Mutations at an antibody interface with the toxin MazF

The target was the toxin MazF from Lactobacillaceae: MQQDIFSKGSIIKFSFDPTVGHEQAGYRPAVVVSNEDFQRYTTLVRVMPISNRENLFPLHIPLDGRTKTTGSIFTEQMKTIDPIGRHAKYVENCPMDKVDLANEMLAESIE

The starting binder was an antibody Fv, made of heavy-chain (HC) and light-chain (LC) variable domains: VH: EVQLVESGGGLVQPGGSLKLSCAASGFSFSSSDINWVRQAPGKGLEWVARIYDKVFDYDTYYADSVKDRFTISRDDSKNTAYLQMNNLKTEDTAVYYCARISTTPRDDGDYWGQGTLVTVSS VL: QTVVTQEPSLTVSPGGTVTLTCGSSTGAVTTSNRPNWVQQKPGQAPRGLIGSTNNRVSGTPARFSGSLLGGKAALTLSGVQPEDEAEYYCLLTVNGLSVFGGGTKLTVL

Computed backbone of the complex, before any changes:
């Protein structure tokens, strides 16, 4: 298995807890959208949670048969985390077209 | 030779429990996701439960009809999956199949057992 | 709550071509639903044919192909053989859960 668990496009699992309100909670997958230079400088990664919860929100990007992970990337809920402190576990790679679209949506939200 | 062999079926009264086993051989069980699928007499297939492999933390999913009554589990050291069925109802009467169902292009095949009959009747 | 709909029965002549479809009550079927096709002959265990929309699993004859067509999953049999007479089930993934359709009984006459 390739062991670069914090690379852009990695799907990792960790506990989002503690959380409050409408934040995504519990042990669940997320995709790393930050690059490796960000991680080297800060020791953190930026992630977007993946959830099977269905809704019609246009900022959710569905995964497809190229991954065993199911659900959609919730681009509106990006979070910066300490992956070592959260004991993040690498699962698989997300196709880069999905990651690039997620980052495009994120960029649109802050321009 | 690939085999999936279900066992543990039988006759049980409503409200009772049974535990099914699925013994696997001839393929990499530890890297496979395992499903239980049932078929009531004269009816179509109904998906029941799935358990992922260790990489996916053995995550489990259940059909709404069995959620909170059935528990899927696995023991990779024995190449065996299990379905614990509690609070059985007459509508749970079916042949229960254990299956490896292809979910990605990397899967090397689909495998189905021959099934074990569960009859829930007074 | 999700209903997966298939034609209840279809008839095709030997050597003919037939397409079975699989629709979802939640909307158009896409690769995100990971359509899977399963064959079952009377008195036998099911047999997988197609995984992940169009991936022919090991042992599936080349006359079987999977696709997306008009917002549905589709199984096309080209050059149908008498032994293809069977019931065909579609399996879709919706919100992480799997749901079988009601099955299509294919008659080869």
């Amino acid at each position: 298995m390739q062991q670069d668990i914090f690379s852009k496009g990695s799907i990792i699992k960790f506990s989002f807890d503690p959380t409050v309100g409408h934040e995504q909670a519990g042990y669940r997958p997320a995709v790393v959208v930050s690059n490796e230079d960000f991680q080297r400088y800060t020791t953190l990664v930026r992630v977007m949670p993946i959830s099977n919860r269905e809704n019609l929100f246009p900022l959710h990007i569905p995964l497809d048969g190229r991954t065993k992970t199911t659900g959609s990337i919730f681009t509106e809920q990006m979070k910066t985390i300490d992956p070592i402190g959260r004991h993040a576990k690498y699962v698989e790679n997300c196709p880069m077209d999905k990651v690039d679209l997620a980052n495009e949506m994120l960029a649109e939200s802050i321009e | 030779e690939v085999q999936l062999v279900e066992s543990g079926g039988g006759l049980v009264q409503p409200g009772g429990s049974l535990k099914l086993s699925c013994a696997a051989s001839g393929f990499s069980f530890s890297s496979s996701d395992i499903n239980w699928v049932r078929q009531a007499p004269g009816k179509g297939l109904e998906w029941v439960a799935r358990i992922y492999d260790k990489v996916f933390d053995y995550d489990t999913y259940y059909a709404d009809s069995v959620k909170d009554r059935f528990t899927i589990s696995r023991d990779d050291s024995k190449n065996t999956a299990y379905l614990q069925m509690n609070n059985l109802k007459t509508e749970d009467t079916a042949v229960y199949y254990c299956a490896r169902i292809s979910t990605t292009p990397r899967d090397d095949g689909d495998y189905w057992g021959q099934g074990t009959l569960v009859t829930v009747s007074s | 709550q999700t209903v997966v709909t298939q034609e209840p029965s279809l008839t095709v002549s030997p050597g003919g071509t037939v397409t079975l479809t699989c629709g979802s009550s939640t909307g158009a079927v896409t690769t995100s639903n990971r359509p899977n096709w399963v064959q079952q002959k009377p008195g036998q265990a099911p047999r997988g044919l197609i995984g992940s929309t169009n991936n022919r699993v090991s042992g599936t004859p080349a006359r079987f192909s999977g696709s997306l067509l008009g917002g549905k999953a589709a199984l096309t049999l080209s050059g149908v053989q008498p032994e293809d007479e069977a019931e065909y089930y579609c399996l879709l993934t919706v919100n992480g859960l799997s749901v079988f359709g009601g099955g299509t009984k294919l008659t080869v006459l």

All structures and binding outcomes described here were computed, not measured. Numbering is sequential along each chain, and binder residues are marked HC or LC.

The site combined a target loop, Leu63 to Thr70, with neighbouring strands. Target Lys68 formed salt bridges with HC Asp33 and HC Asp53, while HC Tyr52, HC Phe56 and HC Thr104 packed around it. CDR-H2 also lay against the strands, where its backbone hydrogen-bonded to target Lys89. HC Asp57 paired with target Lys13 and Lys89, and HC Asp59 with target Lys13. In CDR-L1, LC Ser32 and LC Arg34 hydrogen-bonded to the backbone of the target loop.

1. HC Phe56Asn, in CDR-H2, was predicted to bind far worse than the starting design. The phenyl ring had rested against target Lys68, Val91 and Glu92, and with asparagine the binder could not be placed reliably. A short polar amide probably could not cover the valine and the aliphatic stems of the charged residues.

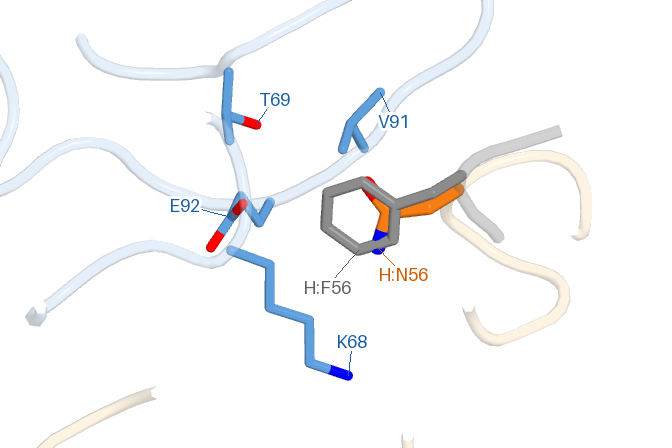
HC Phe56Asn is shown with the old side chain in gray, the new one in orange, and target Lys68, Thr69, Val91 and Glu92 in blue. The close-ups each come from a single predicted structure, whose polar contacts are dashed; the text goes by what most predictions agree on, which may be fewer bonds.

2. With HC Asp53Ile, also in CDR-H2, computed binding went down sharply. Isoleucine cannot replace the aspartate's salt bridge to target Lys68, and no dependable binding geometry emerged. The lysine's charge was presumably left poorly compensated.

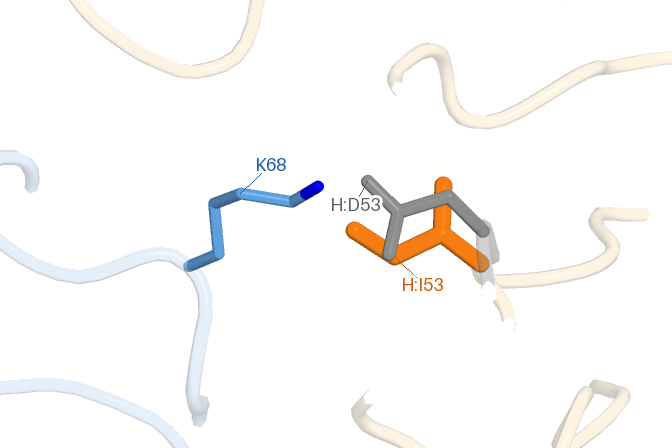
HC Asp53Ile is laid onto the earlier design's pose beside target Lys68.

3. HC Phe56Met came out behind in the prediction. The complex was too uncertain to show whether any packing on target Lys68, Val91 and Glu92 survived. The penalty was smaller than with asparagine, perhaps because a long, flexible, nonpolar chain can partly imitate the ring.

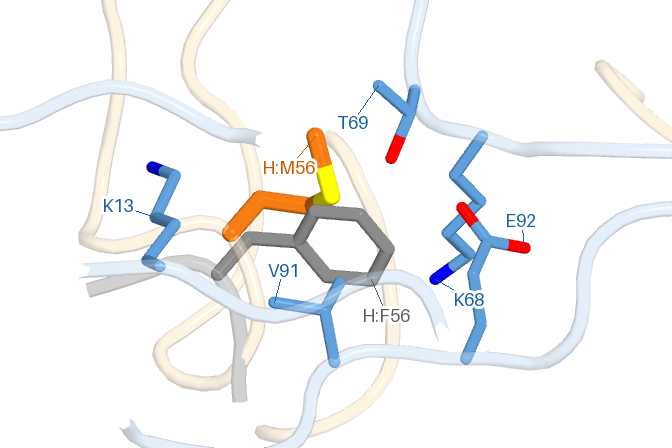
HC Phe56Met is shown with target Lys13, Lys68, Val91 and Glu92.

4. HC Phe56Gly was predicted to be severely damaging. It removed the side chain that had covered target Lys68, Val91 and Glu92, and the binder found no well-defined position. Lost packing was the likely cause, possibly compounded by a looser CDR-H2.

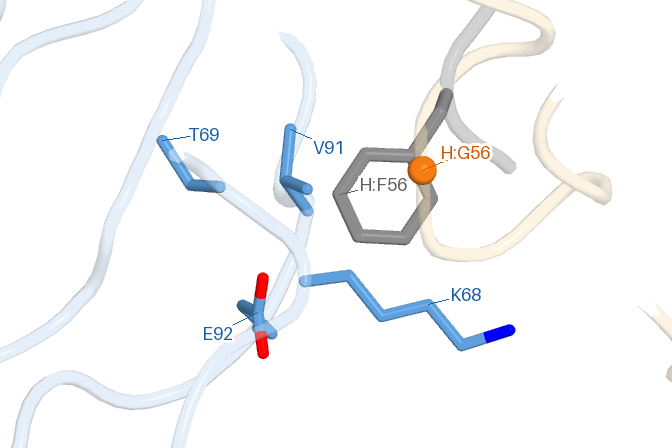
HC Phe56Gly is shown near target Lys68, Thr69, Val91 and Glu92.

5. Predicted binding was much weaker with LC Arg34Trp. Arginine had hydrogen-bonded to the backbone of target Asp64, Thr67 and Thr69 and to the Thr67 side chain, while lying against Gly65. The candidate gave no trustworthy complex. A rigid indole with a single donor seemed a poor substitute for a guanidinium group that donates in several directions.

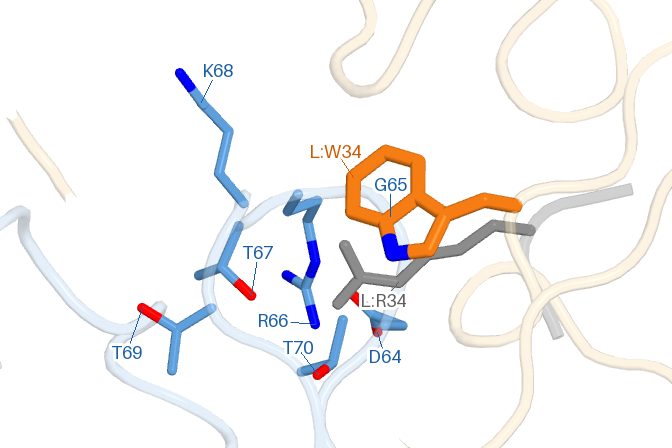
LC Arg34Trp is laid onto the earlier design's pose alongside target Asp64 through Thr70.

6. HC Phe56Tyr was predicted to bind better, and this candidate became the current lead. The ring kept its packing on target Lys68, Val91 and Glu92 and added a hydrogen bond to Glu92. Nearby, HC Tyr52 gained a hydrogen bond to the backbone of target Lys68. The new hydroxyl probably helped by offering the glutamate a partner without sacrificing aromatic surface.

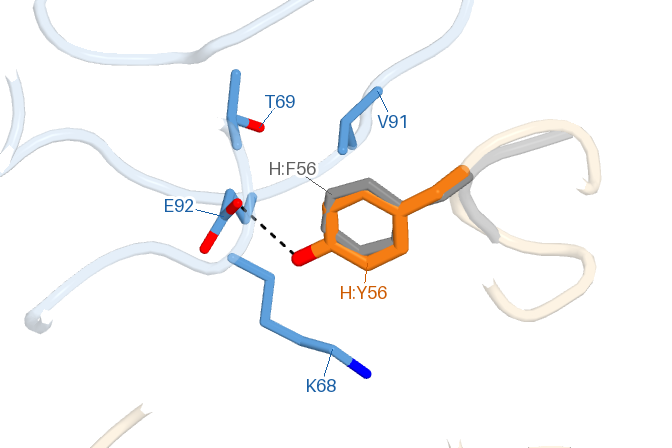
HC Phe56Tyr is shown with target Lys68, Thr69, Val91 and Glu92.

7. HC Tyr56Glu came out far behind the current lead in the prediction. The ring and the hydroxyl were both gone, and the binder's placement became uncertain. Besides giving up packing, the mutation may have set a negative charge against target Glu92.

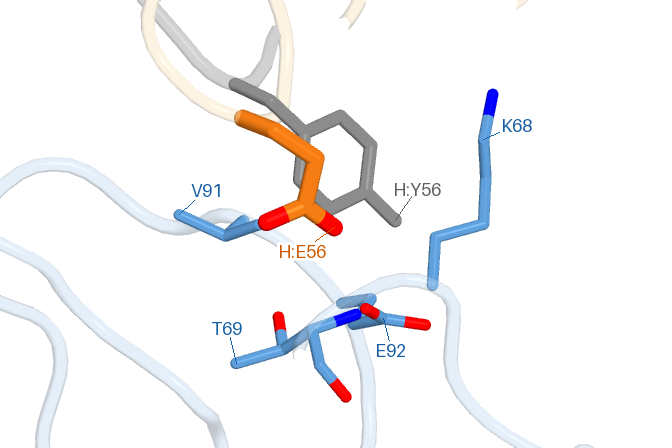
HC Tyr56Glu is laid onto the earlier design's pose near target Lys68, Val91 and Glu92.

8. Computed binding went down steeply with LC Ser32Leu. Serine had hydrogen-bonded to the backbone of target Leu63, which a leucine side chain cannot do. No reliable complex was available to inspect, but the larger residue may also have crowded the target loop.

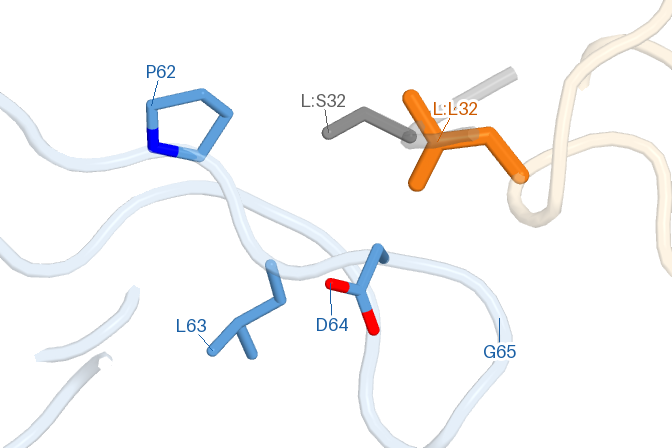
LC Ser32Leu is shown beside target Pro62, Leu63, Asp64 and Gly65.

9. LC Arg34Tyr was predicted to bind worse than the current lead. Tyrosine preserved the hydrogen bonds to the backbone of target Asp64, Thr67 and Thr69, along with packing on Asp64, Gly65 and Thr70. LC Ser32 also gained contact with target Asp64. However, the bond to the target Thr67 side chain disappeared. That loss, or the removal of a positive charge near target Asp64, could account for the result.

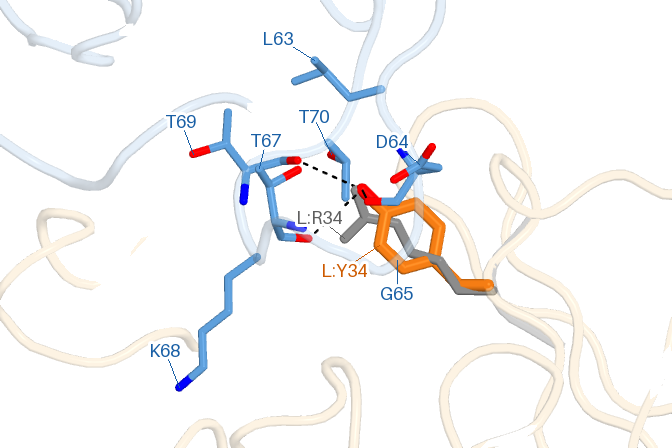
LC Arg34Tyr is shown with target Asp64, Gly65, Thr67, Thr69 and Thr70.

10. With LC Ser32Gly, predicted binding was weaker. Glycine lost the hydrogen bond to target Leu63 and only grazed the loop. Other contacts shifted both ways: for example, LC Thr31 gained a bond to the backbone of target Gly65, while HC Tyr52 lost its bond to target Lys68. Taken with the leucine result, this suggested that the position suited a small side chain bearing a hydroxyl.

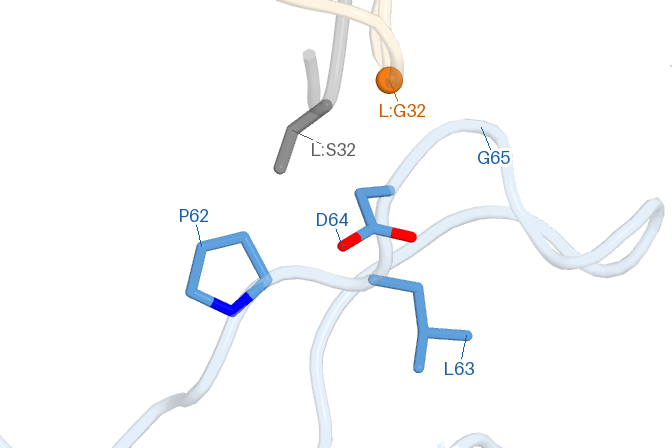
LC Ser32Gly is shown near target Pro62, Leu63, Asp64 and Gly65.

11. HC Asp53Ser was predicted to be highly damaging. The carboxylate that had paired with target Lys68 was removed, and the binding geometry could not be established. Since a small polar residue and a hydrophobic one had both fared badly here, the negative charge was probably what mattered.

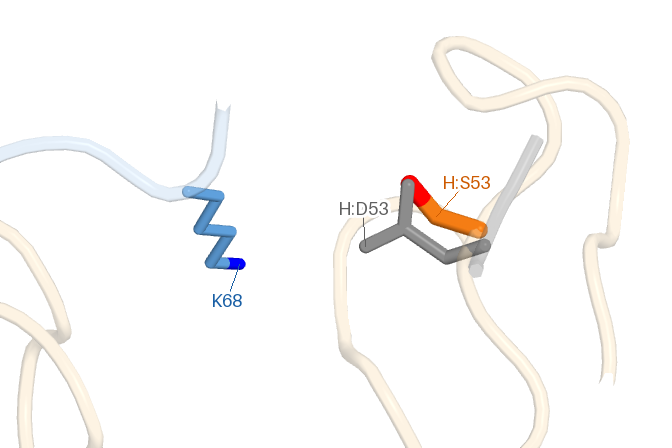
HC Asp53Ser is shown beside target Lys68.

12. LC Asn95Phe, in CDR-L3, came out behind in the prediction. Asparagine had rested on target Glu54, and phenylalanine kept that contact while reaching target Leu56. Elsewhere, HC Asp33 gained packing on target Lys68, HC Tyr52 lost its hydrogen bond to that residue, and LC Arg34 lost packing on target Asp64. These mixed changes did not clearly explain the outcome.

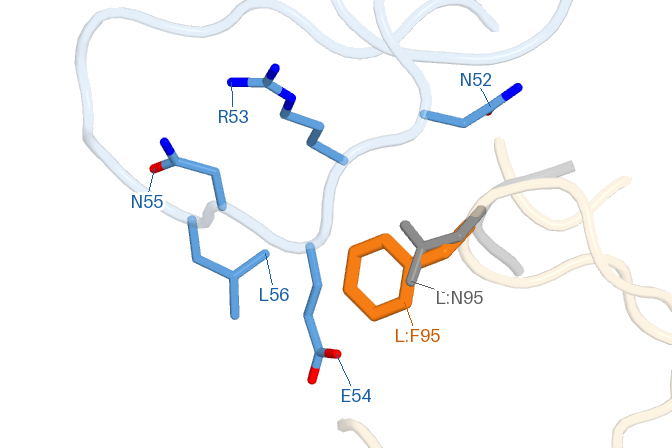
LC Asn95Phe is shown alongside target Asn52 through Leu56.

13. With HC Pro105Ile, in CDR-H3, computed binding went up, and the mutation joined HC Phe56Tyr in the current lead. Proline had only brushed target Gly65 and Arg66. Isoleucine packed against both and formed a main-chain hydrogen bond with the Gly65 backbone. Replacing proline frees a backbone NH, so the benefit may have come from the main chain as well as the side chain. It came even though HC Tyr52 lost its hydrogen bond to target Lys68 and HC Thr104 lost its packing on target Thr67.

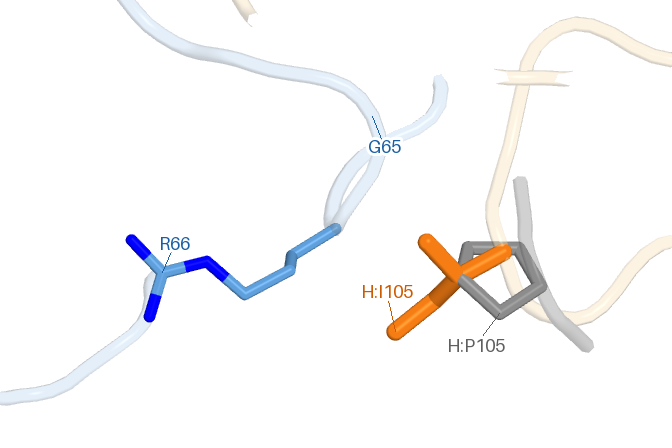
HC Pro105Ile is shown with target Gly65 and Arg66.

14. HC Tyr56Leu was predicted to bind far worse than the current lead. Leucine still touched target Lys68 but gave up the contacts with Val91 and Glu92, including the hydrogen bond. The backbone bonds from HC Lys54 and HC Val55 to target Lys89 also vanished, as did the packing of HC Tyr52 on target Lys68. New contacts elsewhere did not compensate. The ring thus appeared to help seat CDR-H2 against the strand.

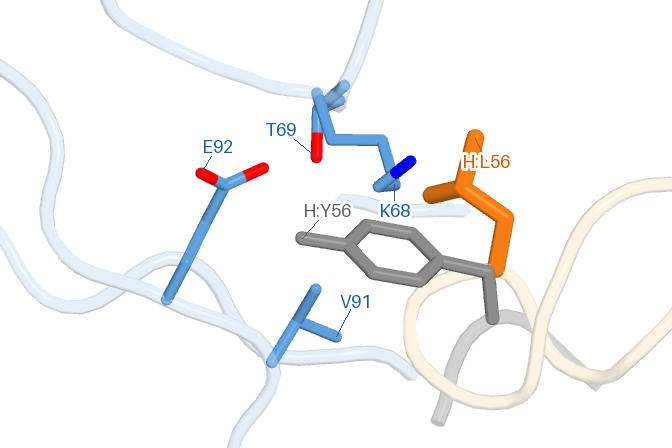
HC Tyr56Leu is shown near target Lys68, Thr69, Val91 and Glu92.

15. Predicted binding was much weaker with HC Asp33Gln, in CDR-H1. Aspartate had both packed against target Lys68 and formed a salt bridge with it, whereas glutamine yielded no convincing complex. A longer, neutral side chain apparently could not stand in for the carboxylate, even with HC Asp53 still present.

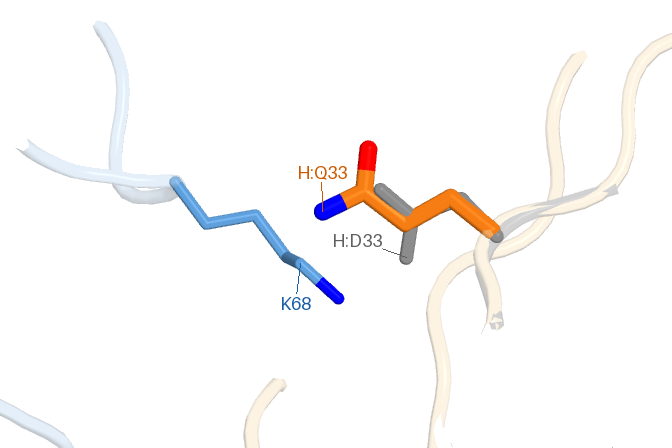
HC Asp33Gln is laid onto the earlier design's pose beside target Lys68.

16. HC Thr104Asp, in CDR-H3, came out far behind in the prediction. Threonine had packed against target Lys68, but aspartate made only glancing contact with target Gly65, Thr67 and Lys68 and formed no salt bridge. The lysine already had acidic partners, so another carboxylate may have cost packing and hydration with little in return.

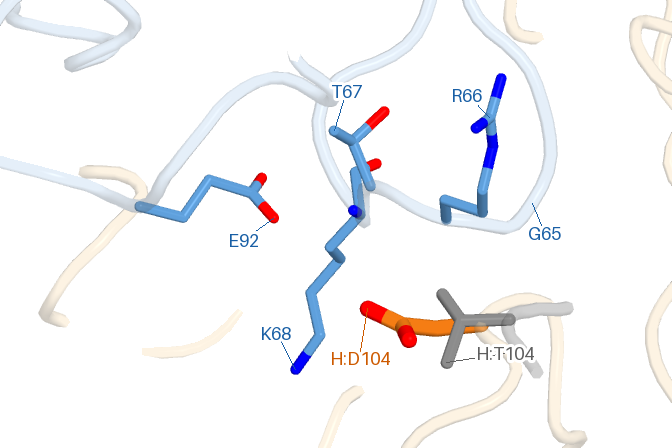
HC Thr104Asp is shown with target Gly65, Arg66, Thr67, Lys68 and Glu92.

The best design overall was candidate 13, carrying HC Phe56Tyr/Pro105Ile: VH: EVQLVESGGGLVQPGGSLKLSCAASGFSFSSSDINWVRQAPGKGLEWVARIYDKVYDYDTYYADSVKDRFTISRDDSKNTAYLQMNNLKTEDTAVYYCARISTTIRDDGDYWGQGTLVTVSS VL: QTVVTQEPSLTVSPGGTVTLTCGSSTGAVTTSNRPNWVQQKPGQAPRGLIGSTNNRVSGTPARFSGSLLGGKAALTLSGVQPEDEAEYYCLLTVNGLSVFGGGTKLTVL

It was predicted to bind far better than the starting design, although confidence in its modelled interface was only moderate.

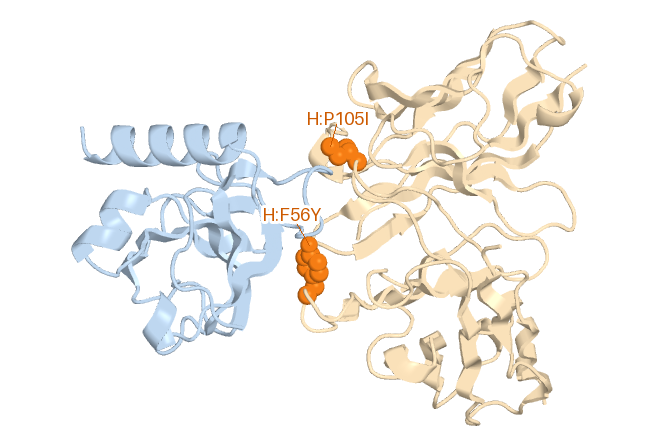
The final complex is shown with the target in pale blue, the binder in pale orange, and the side chains introduced by HC Phe56Tyr/Pro105Ile as orange spheres.

For this target, the predictions favored a binder that surrounds target Lys68 with carboxylates at HC 33 and HC 53, and with threonine rather than another acid at HC 104. At HC 56 they favored an aromatic ring spanning target Lys68, Val91 and Glu92, preferably tyrosine, which could also hydrogen-bond to the glutamate. Along the target loop they favored residues that engage its backbone: a small hydroxyl at LC 32, arginine at LC 34, and isoleucine over proline at HC 105. The salt bridges from HC Asp57 and HC Asp59 persisted, but their importance was not tested. The changes to avoid, by these predictions, were neutralizing either acidic partner of target Lys68, removing the ring at HC 56, and putting bulky hydrophobic or aromatic residues at LC 32, LC 34 or LC 95.